Student: The target is a DUF4440 domain-containing protein from Alphaproteobacteria: MSTLEIVTKEIVDLHDFFTQWFNGTVERDQLAPRFLSHLDDNVIFIPPEGHILTGDMLKGGFDSGYGSNTDFRIEIRDVAIRQEIGDLVMATYTEWQIGATQSAHKNARVTSVLMKMTTPVTWLHIQETWLPDSVRDAGSFDF

The starting minibinder is: SLYEELFEKFKEILREFRKIESAVLKVLKEYVEEEAEEHGEEGAEKAEELKDKIMRALIKLFYSIMGYGDRILQAVKKLEQ

Backbone model:
């Protein structure tokens, strides 16, 4: 599989898990194998609001949300490899959501990620930015 | 440990905040429906903009709780070494 195919599968699979997690349609014991084991011990997550979060609060945020939103759906688009240096990959993608409780019902963001091409892929850094209103409003939410 | 006790409390705070978010969203969805019925598409559009603004404010609060919680937990970790 190409780097793009591997990275795309990783991103899509993880967001499929997020949907199942917030819907409560996956067993709670799947948090570790499907999400936590993919995170570097020093992972950094920066939500669109600009807070710099470590792995513990990222984990706490997800733990608090199990089964909290059965309407939540995510579609991943526009996965692009931006840099490859050894086994490190920088990629961007857009994440389109409907049914969100914690943000506008329809929302979209662009995410930059740093990954290490281990098995499974390891997430080192995740930074999200809201897409401009004009770009979001021009996009399709039929998913 | 103090770290673990505080982490469990921050998780509890986040769970309670999510309940508040859901309750507010329910009220705002009903408001959008009422405005659509009374004022048509223009009323619905304005009501949707207000709902979006309010829910965005709540997400800022949620991530602020996470951000300040993280800073507190890191400080406790350093002190307990």
């Amino acid at each position: 599989m190409s780097t793009l195919e591997i990275v795309t599968k990783e991103i899509v699979d993880l967001h499929d898990f997020f949907t199942q997690w917030f819907n409560g349609t996956v067993e709670r014991d799947q948090l570790a194998p499907r999400f936590l084991s993919h995170l570097d011990d020093n992972v950094i997550f920066i939500p669109p609001e600009g807070h710099i979060l470590t792995g513990d609060m990222l984990k706490g945020g997800f733990d608090s949300g199990y089964g909290s939103n059965t309407d939540f759906r995510i579609e991943i688009r526009d996965v692009a490899i931006r840099q490859e240096i050894g086994d490190l990959v920088m990629a961007t993608y857009t994440e389109w959501q409907i049914g969100a409780t914690q943000s506008a019902h329809k929302n979209a963001r662009v995410t930059s990620v740093l990954m290490k091409m281990t098995t499974p892929v390891t997430w080192l850094h995740i930074q999200e930015t809201w897409l401009p209103d004009s770009v979001r409003d021009a996009g399709s939410f039929d998913f | 440990s103090l770290y673990e006790e505080l982490f469990e409390k921050f998780k509890e705070i986040l769970r309670e905040f999510r309940k508040i978010e859901s309750a507010v969203l329910k009220v705002l969805k009903e408001y959008v429906e009422e405005e659509a019925e009374e004022h048509g598409e223009e009323g619905a559009e304005k009501a949707e903009e207000l709902k979006d603004k309010i829910m965005r404010a709540l997400i800022k609060l949620f991530y602020s709780i996470m951000g300040y919680g993280d800073r507190i937990l890191q400080a406790v970790k350093k002190l307990e070494q």

All structures and effects here come from comparing computed models, not from measurements.

Take the binder mutations Leu14Asn, Lys60Arg and Lys77Asn. Leu14 grazes the target's Met57, Gly60, Gly61 and Ser64, Lys60 rests on its Glu49, and Lys77 has no stable partner. Is this variant a predicted downgrade from the start, our reference?

Tutor: Yes, a large one, with no reliable binding pose. Polar asparagine may suit the surface around Met57 poorly, but three simultaneous mutations leave the cause open.

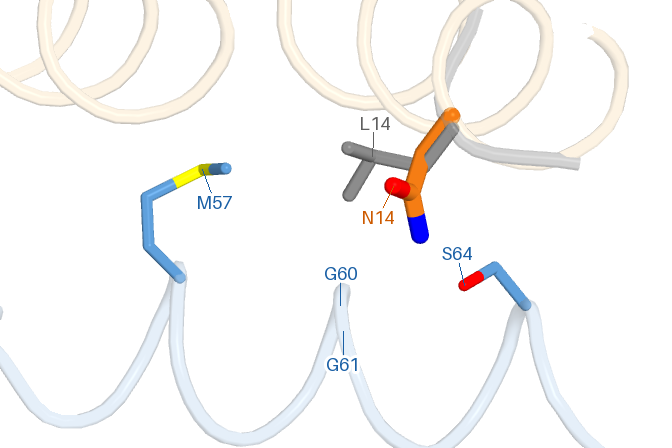
Leu14Asn, overlaid on the reference pose, near target Met57, Gly60, Gly61 and Ser64, with the old side chain gray, the new one orange and target residues blue. Here and below, any dashes link polar atoms that lie close in one sampled model; the discussion ignores those that don't recur across predictions.

Student: The binder's Ser22 makes no lasting target contact. Is Ser22Gln predicted to bind better, worse or the same?

Tutor: About the same. The longer glutamine hydrogen-bonds to the backbone of target Ser68, but that may merely replace a bond to water. The reference stays.

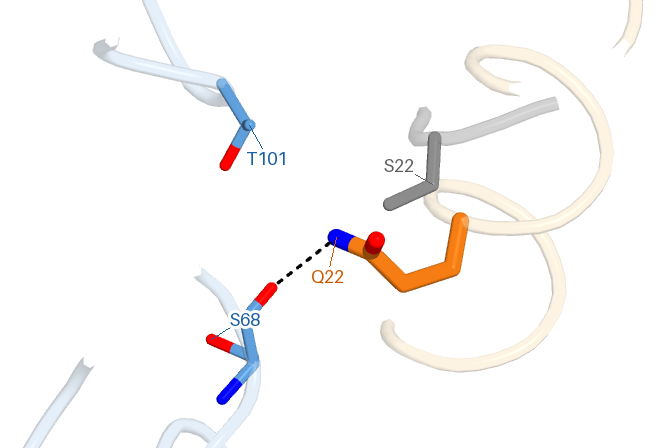
Ser22Gln beside target Ser68 and Thr101.

Student: Do Phe7Ser, Leu14Tyr and Arg56Val reduce predicted affinity? Phe7 lies against target Asp56, Met57 and Gly60, Leu14 skims that same helix, and Arg56 sits near the target's likewise positive Arg136.

Tutor: Yes, it seems to fall sharply, and no dependable pose emerges. Any relief from charge repulsion may be outweighed by losing the ring at position 7 or adding one at 14.

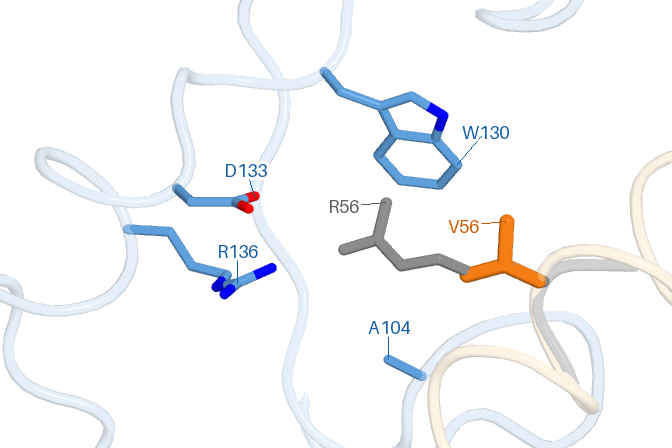
Arg56Val, overlaid on the reference pose, near target Ala104, Trp130, Asp133 and Arg136.

Student: Arg18 hydrogen-bonds to the target's Gly61 backbone, Ser64 and Gln102. Glu21 leans on target Gln102, and Gln74 brushes Thr54. Are Arg18Glu, Glu21Lys and Gln74Asn likely to hurt the interaction?

Tutor: Yes, badly, the model suggests. The binder adopts a different pose, with Lys21 salt-bridged to target Asp78, Glu18 near that same negative charge, and Asn74 without a steady contact. Glutamate cannot donate arginine's hydrogen bonds, which could explain the move, though it isn't tested alone.

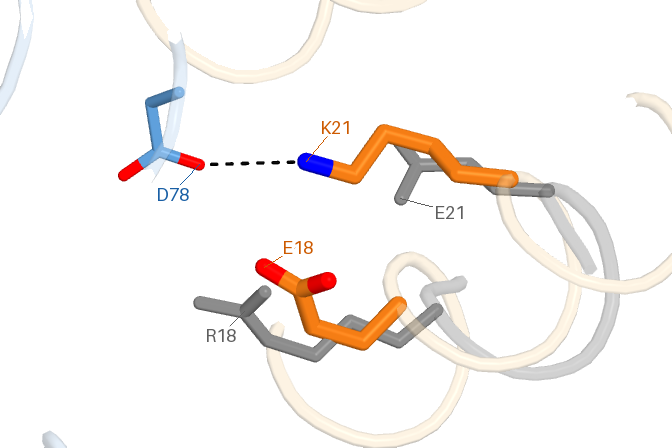
Arg18Glu and Glu21Lys near target Asp78, with the old binder overlaid on the new pose.

Student: Gly67, in the binder's second helix, only just reaches target His51 and Leu53. Should Gly67Ala count as a downgrade?

Tutor: No, it is predicted to be a lateral move. The new methyl settles against His51, so there appears to be room for it but little to gain.

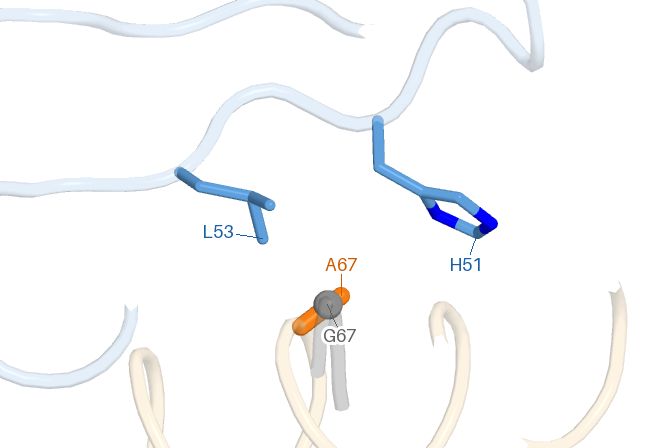
Gly67Ala beside target His51 and Leu53.

Student: How does the prediction compare with the reference for Glu21Phe, Asp52Glu and Lys77Ser? Glu21 contacts target Gln102, Asp52 contacts Ala104, and Lys77 has no regular partner.

Tutor: Much worse, with no trustworthy pose. A bulky ring might fit poorly against the polar loop carrying Gln102, but the other mutations could also contribute.

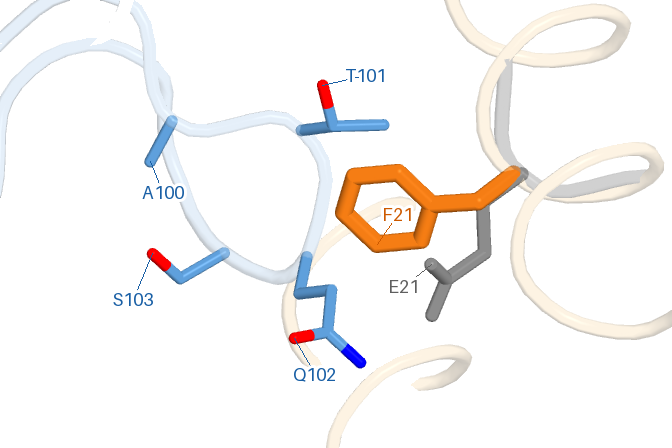
Glu21Phe, overlaid on the reference pose, near target Ala100, Thr101, Gln102 and Ser103.

Student: Lys11 touches target Gly60 and forms a salt bridge with Asp63. Met66 nestles against Leu53, Met57 and Gly61, while Arg71 has no steady contact. Do Lys11Arg, Met66Leu and Arg71Tyr lower the expected affinity?

Tutor: Yes, it seems to decrease. Arg11 keeps the salt bridge but loses its packing, Leu66 no longer reaches Gly61, and Tyr71 finds no partner. The binder's Leu14 does settle onto Gly60. Perhaps the original side chains follow this surface more closely.

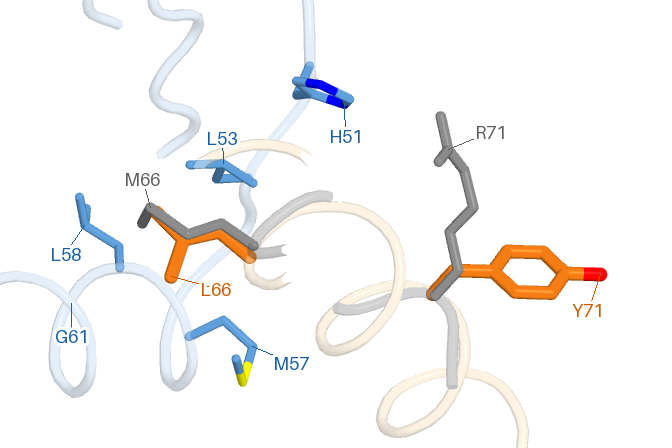
Met66Leu and Arg71Tyr with target His51, Leu53, Met57, Leu58 and Gly61.

Student: Is Arg18Thr alone likely to do harm? Besides its hydrogen bonds, the arginine lies along target Ser64 and Gly65.

Tutor: Yes, severe harm is predicted, and no convincing pose remains. This isolates position 18. Threonine is presumably too short to link the target's helix to Gln102 in the loop, as arginine does with its long stem and hydrogen-donating tip.

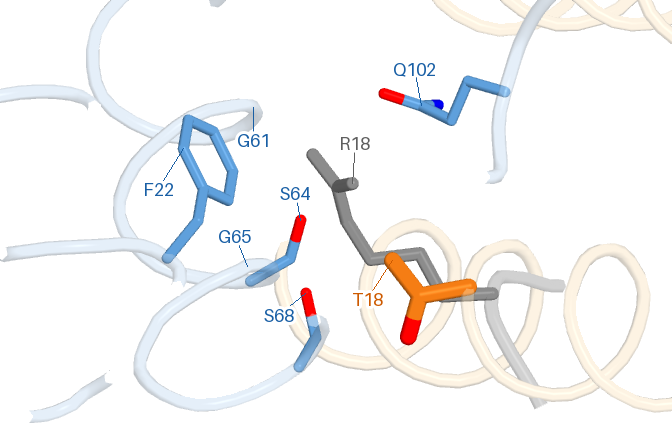
Arg18Thr, overlaid on the reference pose, near target Phe22, Gly61, Ser64, Gly65, Ser68 and Gln102.

Student: What about Arg18Val, Met66Phe and Arg71Val? They replace that bridging arginine, the methionine on target Leu53, Met57 and Gly61, and an unpartnered arginine. Is that a step down?

Tutor: Yes, a steep predicted drop, without a credible pose. Valine is as short as threonine and its side chain cannot hydrogen-bond, so position 18 may suffice to explain it. That leaves Phe66 hard to judge.

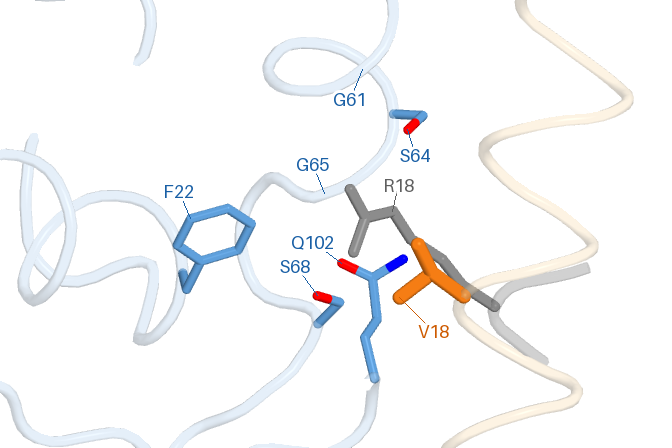
Arg18Val, overlaid on the reference pose, near target Phe22, Gly61, Ser64, Gly65, Ser68 and Gln102.

Student: Leu14 sits lightly over target Met57, Gly60, Gly61 and Ser64. Is Leu14Tyr by itself modelled as better, worse or the same?

Tutor: Far worse, and the model cannot place the binder with confidence. Glycines let helices approach closely, so a light contact need not mean spare room. Leucine probably offers the size and nonpolar character this spot needs.

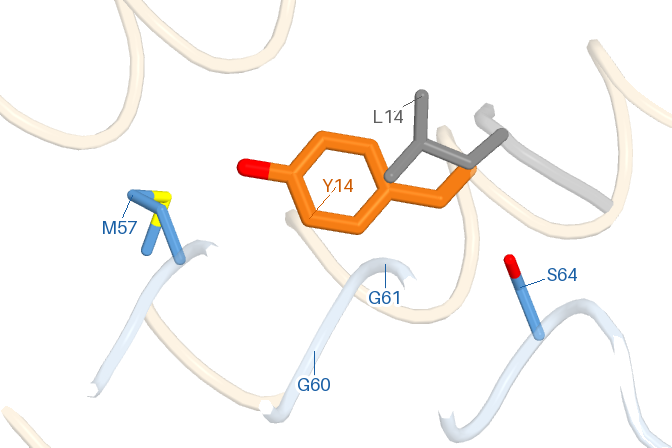
Leu14Tyr beside target Met57, Gly60, Gly61 and Ser64.

Student: Do Leu14Trp, Arg15Gln and Arg71Met weaken predicted binding? Leu14 has those same light contacts, Arg15 rests on target Ser64, and Arg71 has none that persist.

Tutor: Yes, greatly. Trp14 presses on Met57 and Gly60, Gln15 hardly reaches Ser64, and Met71 remains unpartnered. The binder's Lys77 gains a salt bridge to target Asp56, while its Leu73 loses Met57. A large ring may again disturb the fit, though the effects aren't separated.

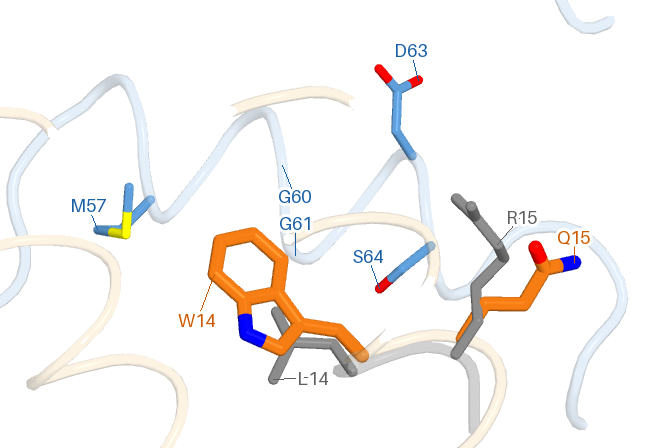
Leu14Trp and Arg15Gln with target Met57, Gly60, Gly61, Asp63 and Ser64.

Student: The binder's Leu73 sits against target Met57. Would Leu73Tyr be expected to hurt?

Tutor: Yes, considerably, and the pose becomes unreliable. A rigid ring with a polar tip may not fit where leucine does.

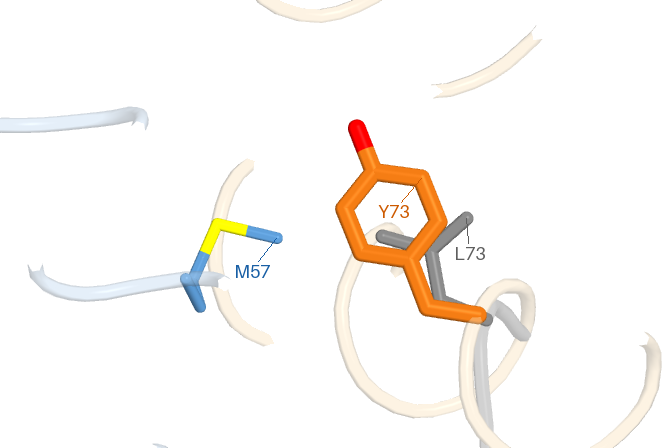
Leu73Tyr beside target Met57.

Student: And is Leu73Met, replacing the same contact with Met57, a predicted downgrade?

Tutor: No, it is roughly level, so the reference stands. Met73 just brushes target Asp56 and Met57. Elsewhere, the binder's Ile59 gains Ser103, while Arg18's hydrogen bond to Gln102 and Glu21's packing there disappear. A flexible, nonpolar chain seems tolerable at 73.

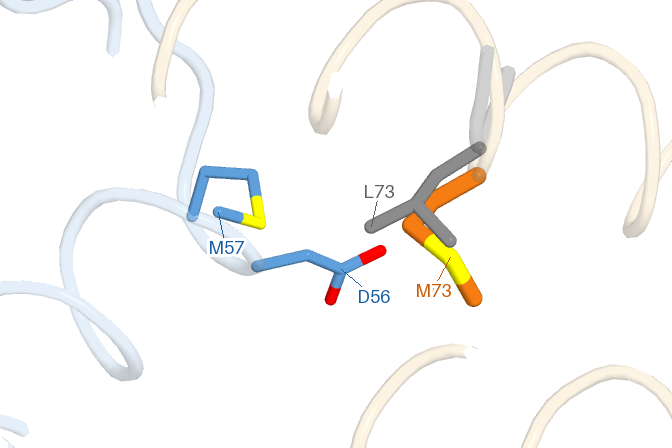
Leu73Met beside target Asp56 and Met57.

Student: Tyr3, in the binder's first helix, hydrogen-bonds to target Asp56. Is Tyr3Phe better, worse or the same in the model?

Tutor: Better, and it becomes the reference. Phe3 packs against Asp56, which now takes a hydrogen bond from the binder's Gln74 and a salt bridge from Lys77. Phe7 and Leu73 lose their packing on target Met57. Removing the hydroxyl may free the aspartate for more favorable partners.

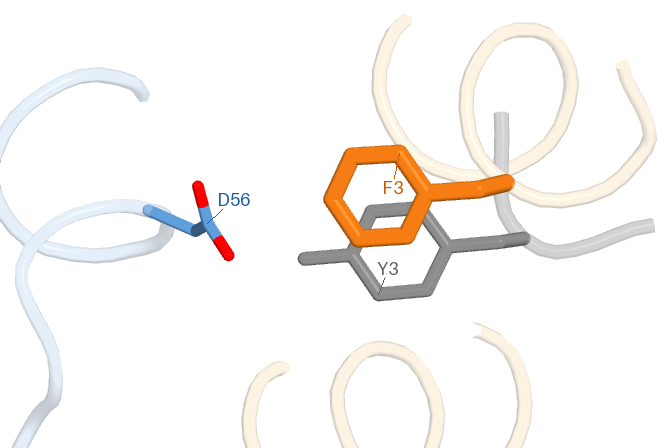
Tyr3Phe beside target Asp56.

Student: In this reference, Glu21 packs against and hydrogen-bonds to target Gln102, Ser22 grazes Ser68 and Thr101, and Lys51 has no lasting contact. Do Glu21Gln, Ser22Thr and Lys51Arg reduce predicted affinity?

Tutor: No, it seems to increase, and all three are carried forward. Gln21 keeps the hydrogen bond, Thr22 skims Ser68, and Arg51 just reaches target His105. A neutral amide may cost less to bury than a charge, but these contacts don't clearly explain the gain, and no single mutation can be credited.

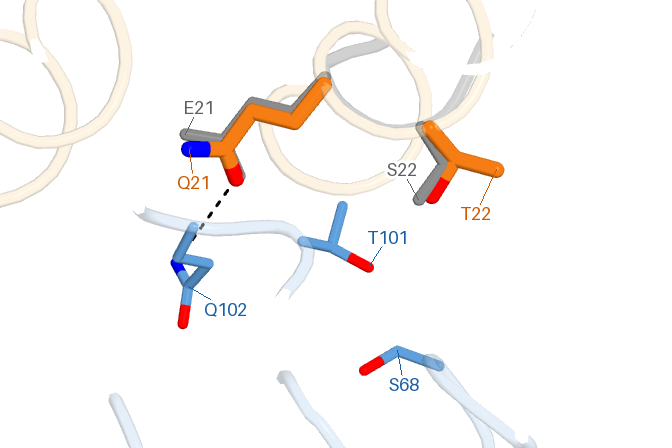
Glu21Gln and Ser22Thr with target Ser68, Thr101 and Gln102.

Student: Are Lys11Arg, Met55Gly and Leu73His likely to hurt? Lys11 packs on target Gly60 and pairs with Asp63, Met55 grazes Thr101, and Leu73 now only brushes Met57.

Tutor: Yes, a large loss is predicted, with no reliable pose, so the reference is kept. Glycine may loosen the binder's helix, and histidine puts another polar ring at 73. Each mutation's share is unknown.

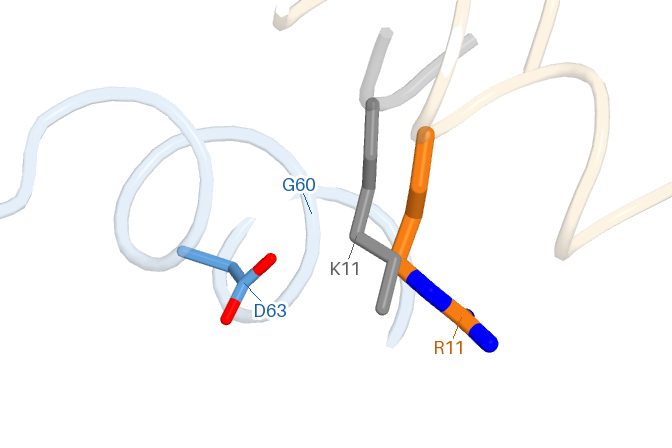
Lys11Arg beside target Gly60 and Asp63.

Student: Which design comes out best overall?

Tutor: The one carrying Tyr3Phe, Glu21Gln, Ser22Thr and Lys51Arg. It has a confident modelled interface and is predicted to bind far better than the start.

Its sequence is: SLFEELFEKFKEILREFRKIQTAVLKVLKEYVEEEAEEHGEEGAEKAEELRDKIMRALIKLFYSIMGYGDRILQAVKKLEQ

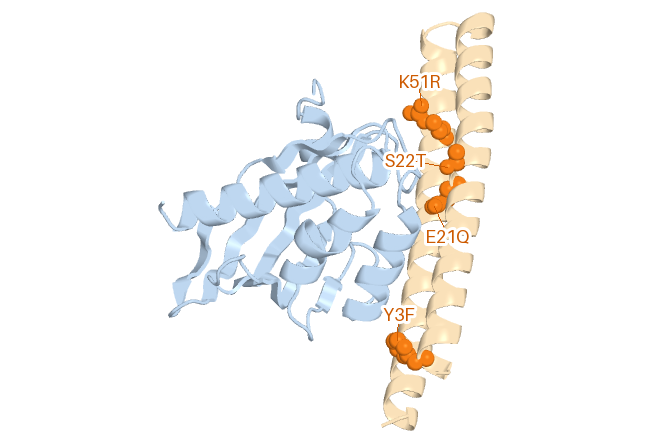
The final complex, with the target pale blue, the binder pale orange and side chains that differ from the start as orange spheres.

Student: So what does this target want from a binder?

Tutor: The predictions favor a close fit against its glycine-rich helix, supported by polar contacts. The binder's Arg18 links target Gly61, Ser64 and Gln102, and leucine suits position 14. Phe7 and Lys11 cover target Gly60, with the lysine also pairing with Asp63. Met66 and Asp70 lie on target Leu53 and Met57, and Asp70 hydrogen-bonds to Thr54.

Around target Asp56, the models prefer phenylalanine at binder position 3, leaving Gln74 and Lys77 as the polar partners. Target Gln102 takes a hydrogen bond from the binder's Gln21 and packing from Ile59 and Phe62. Further out, the binder's Tyr63 rests on target Pro47 and Glu49, and its Lys29 pairs with Asp71.

The predictions argue against short side chains at 18 and, less conclusively, an acidic one. They also disfavor rings at 14 and 73, where leucine fits, as does methionine at 73. An added contact, as with Ser22Gln or Gly67Ala, need not bring any predicted gain.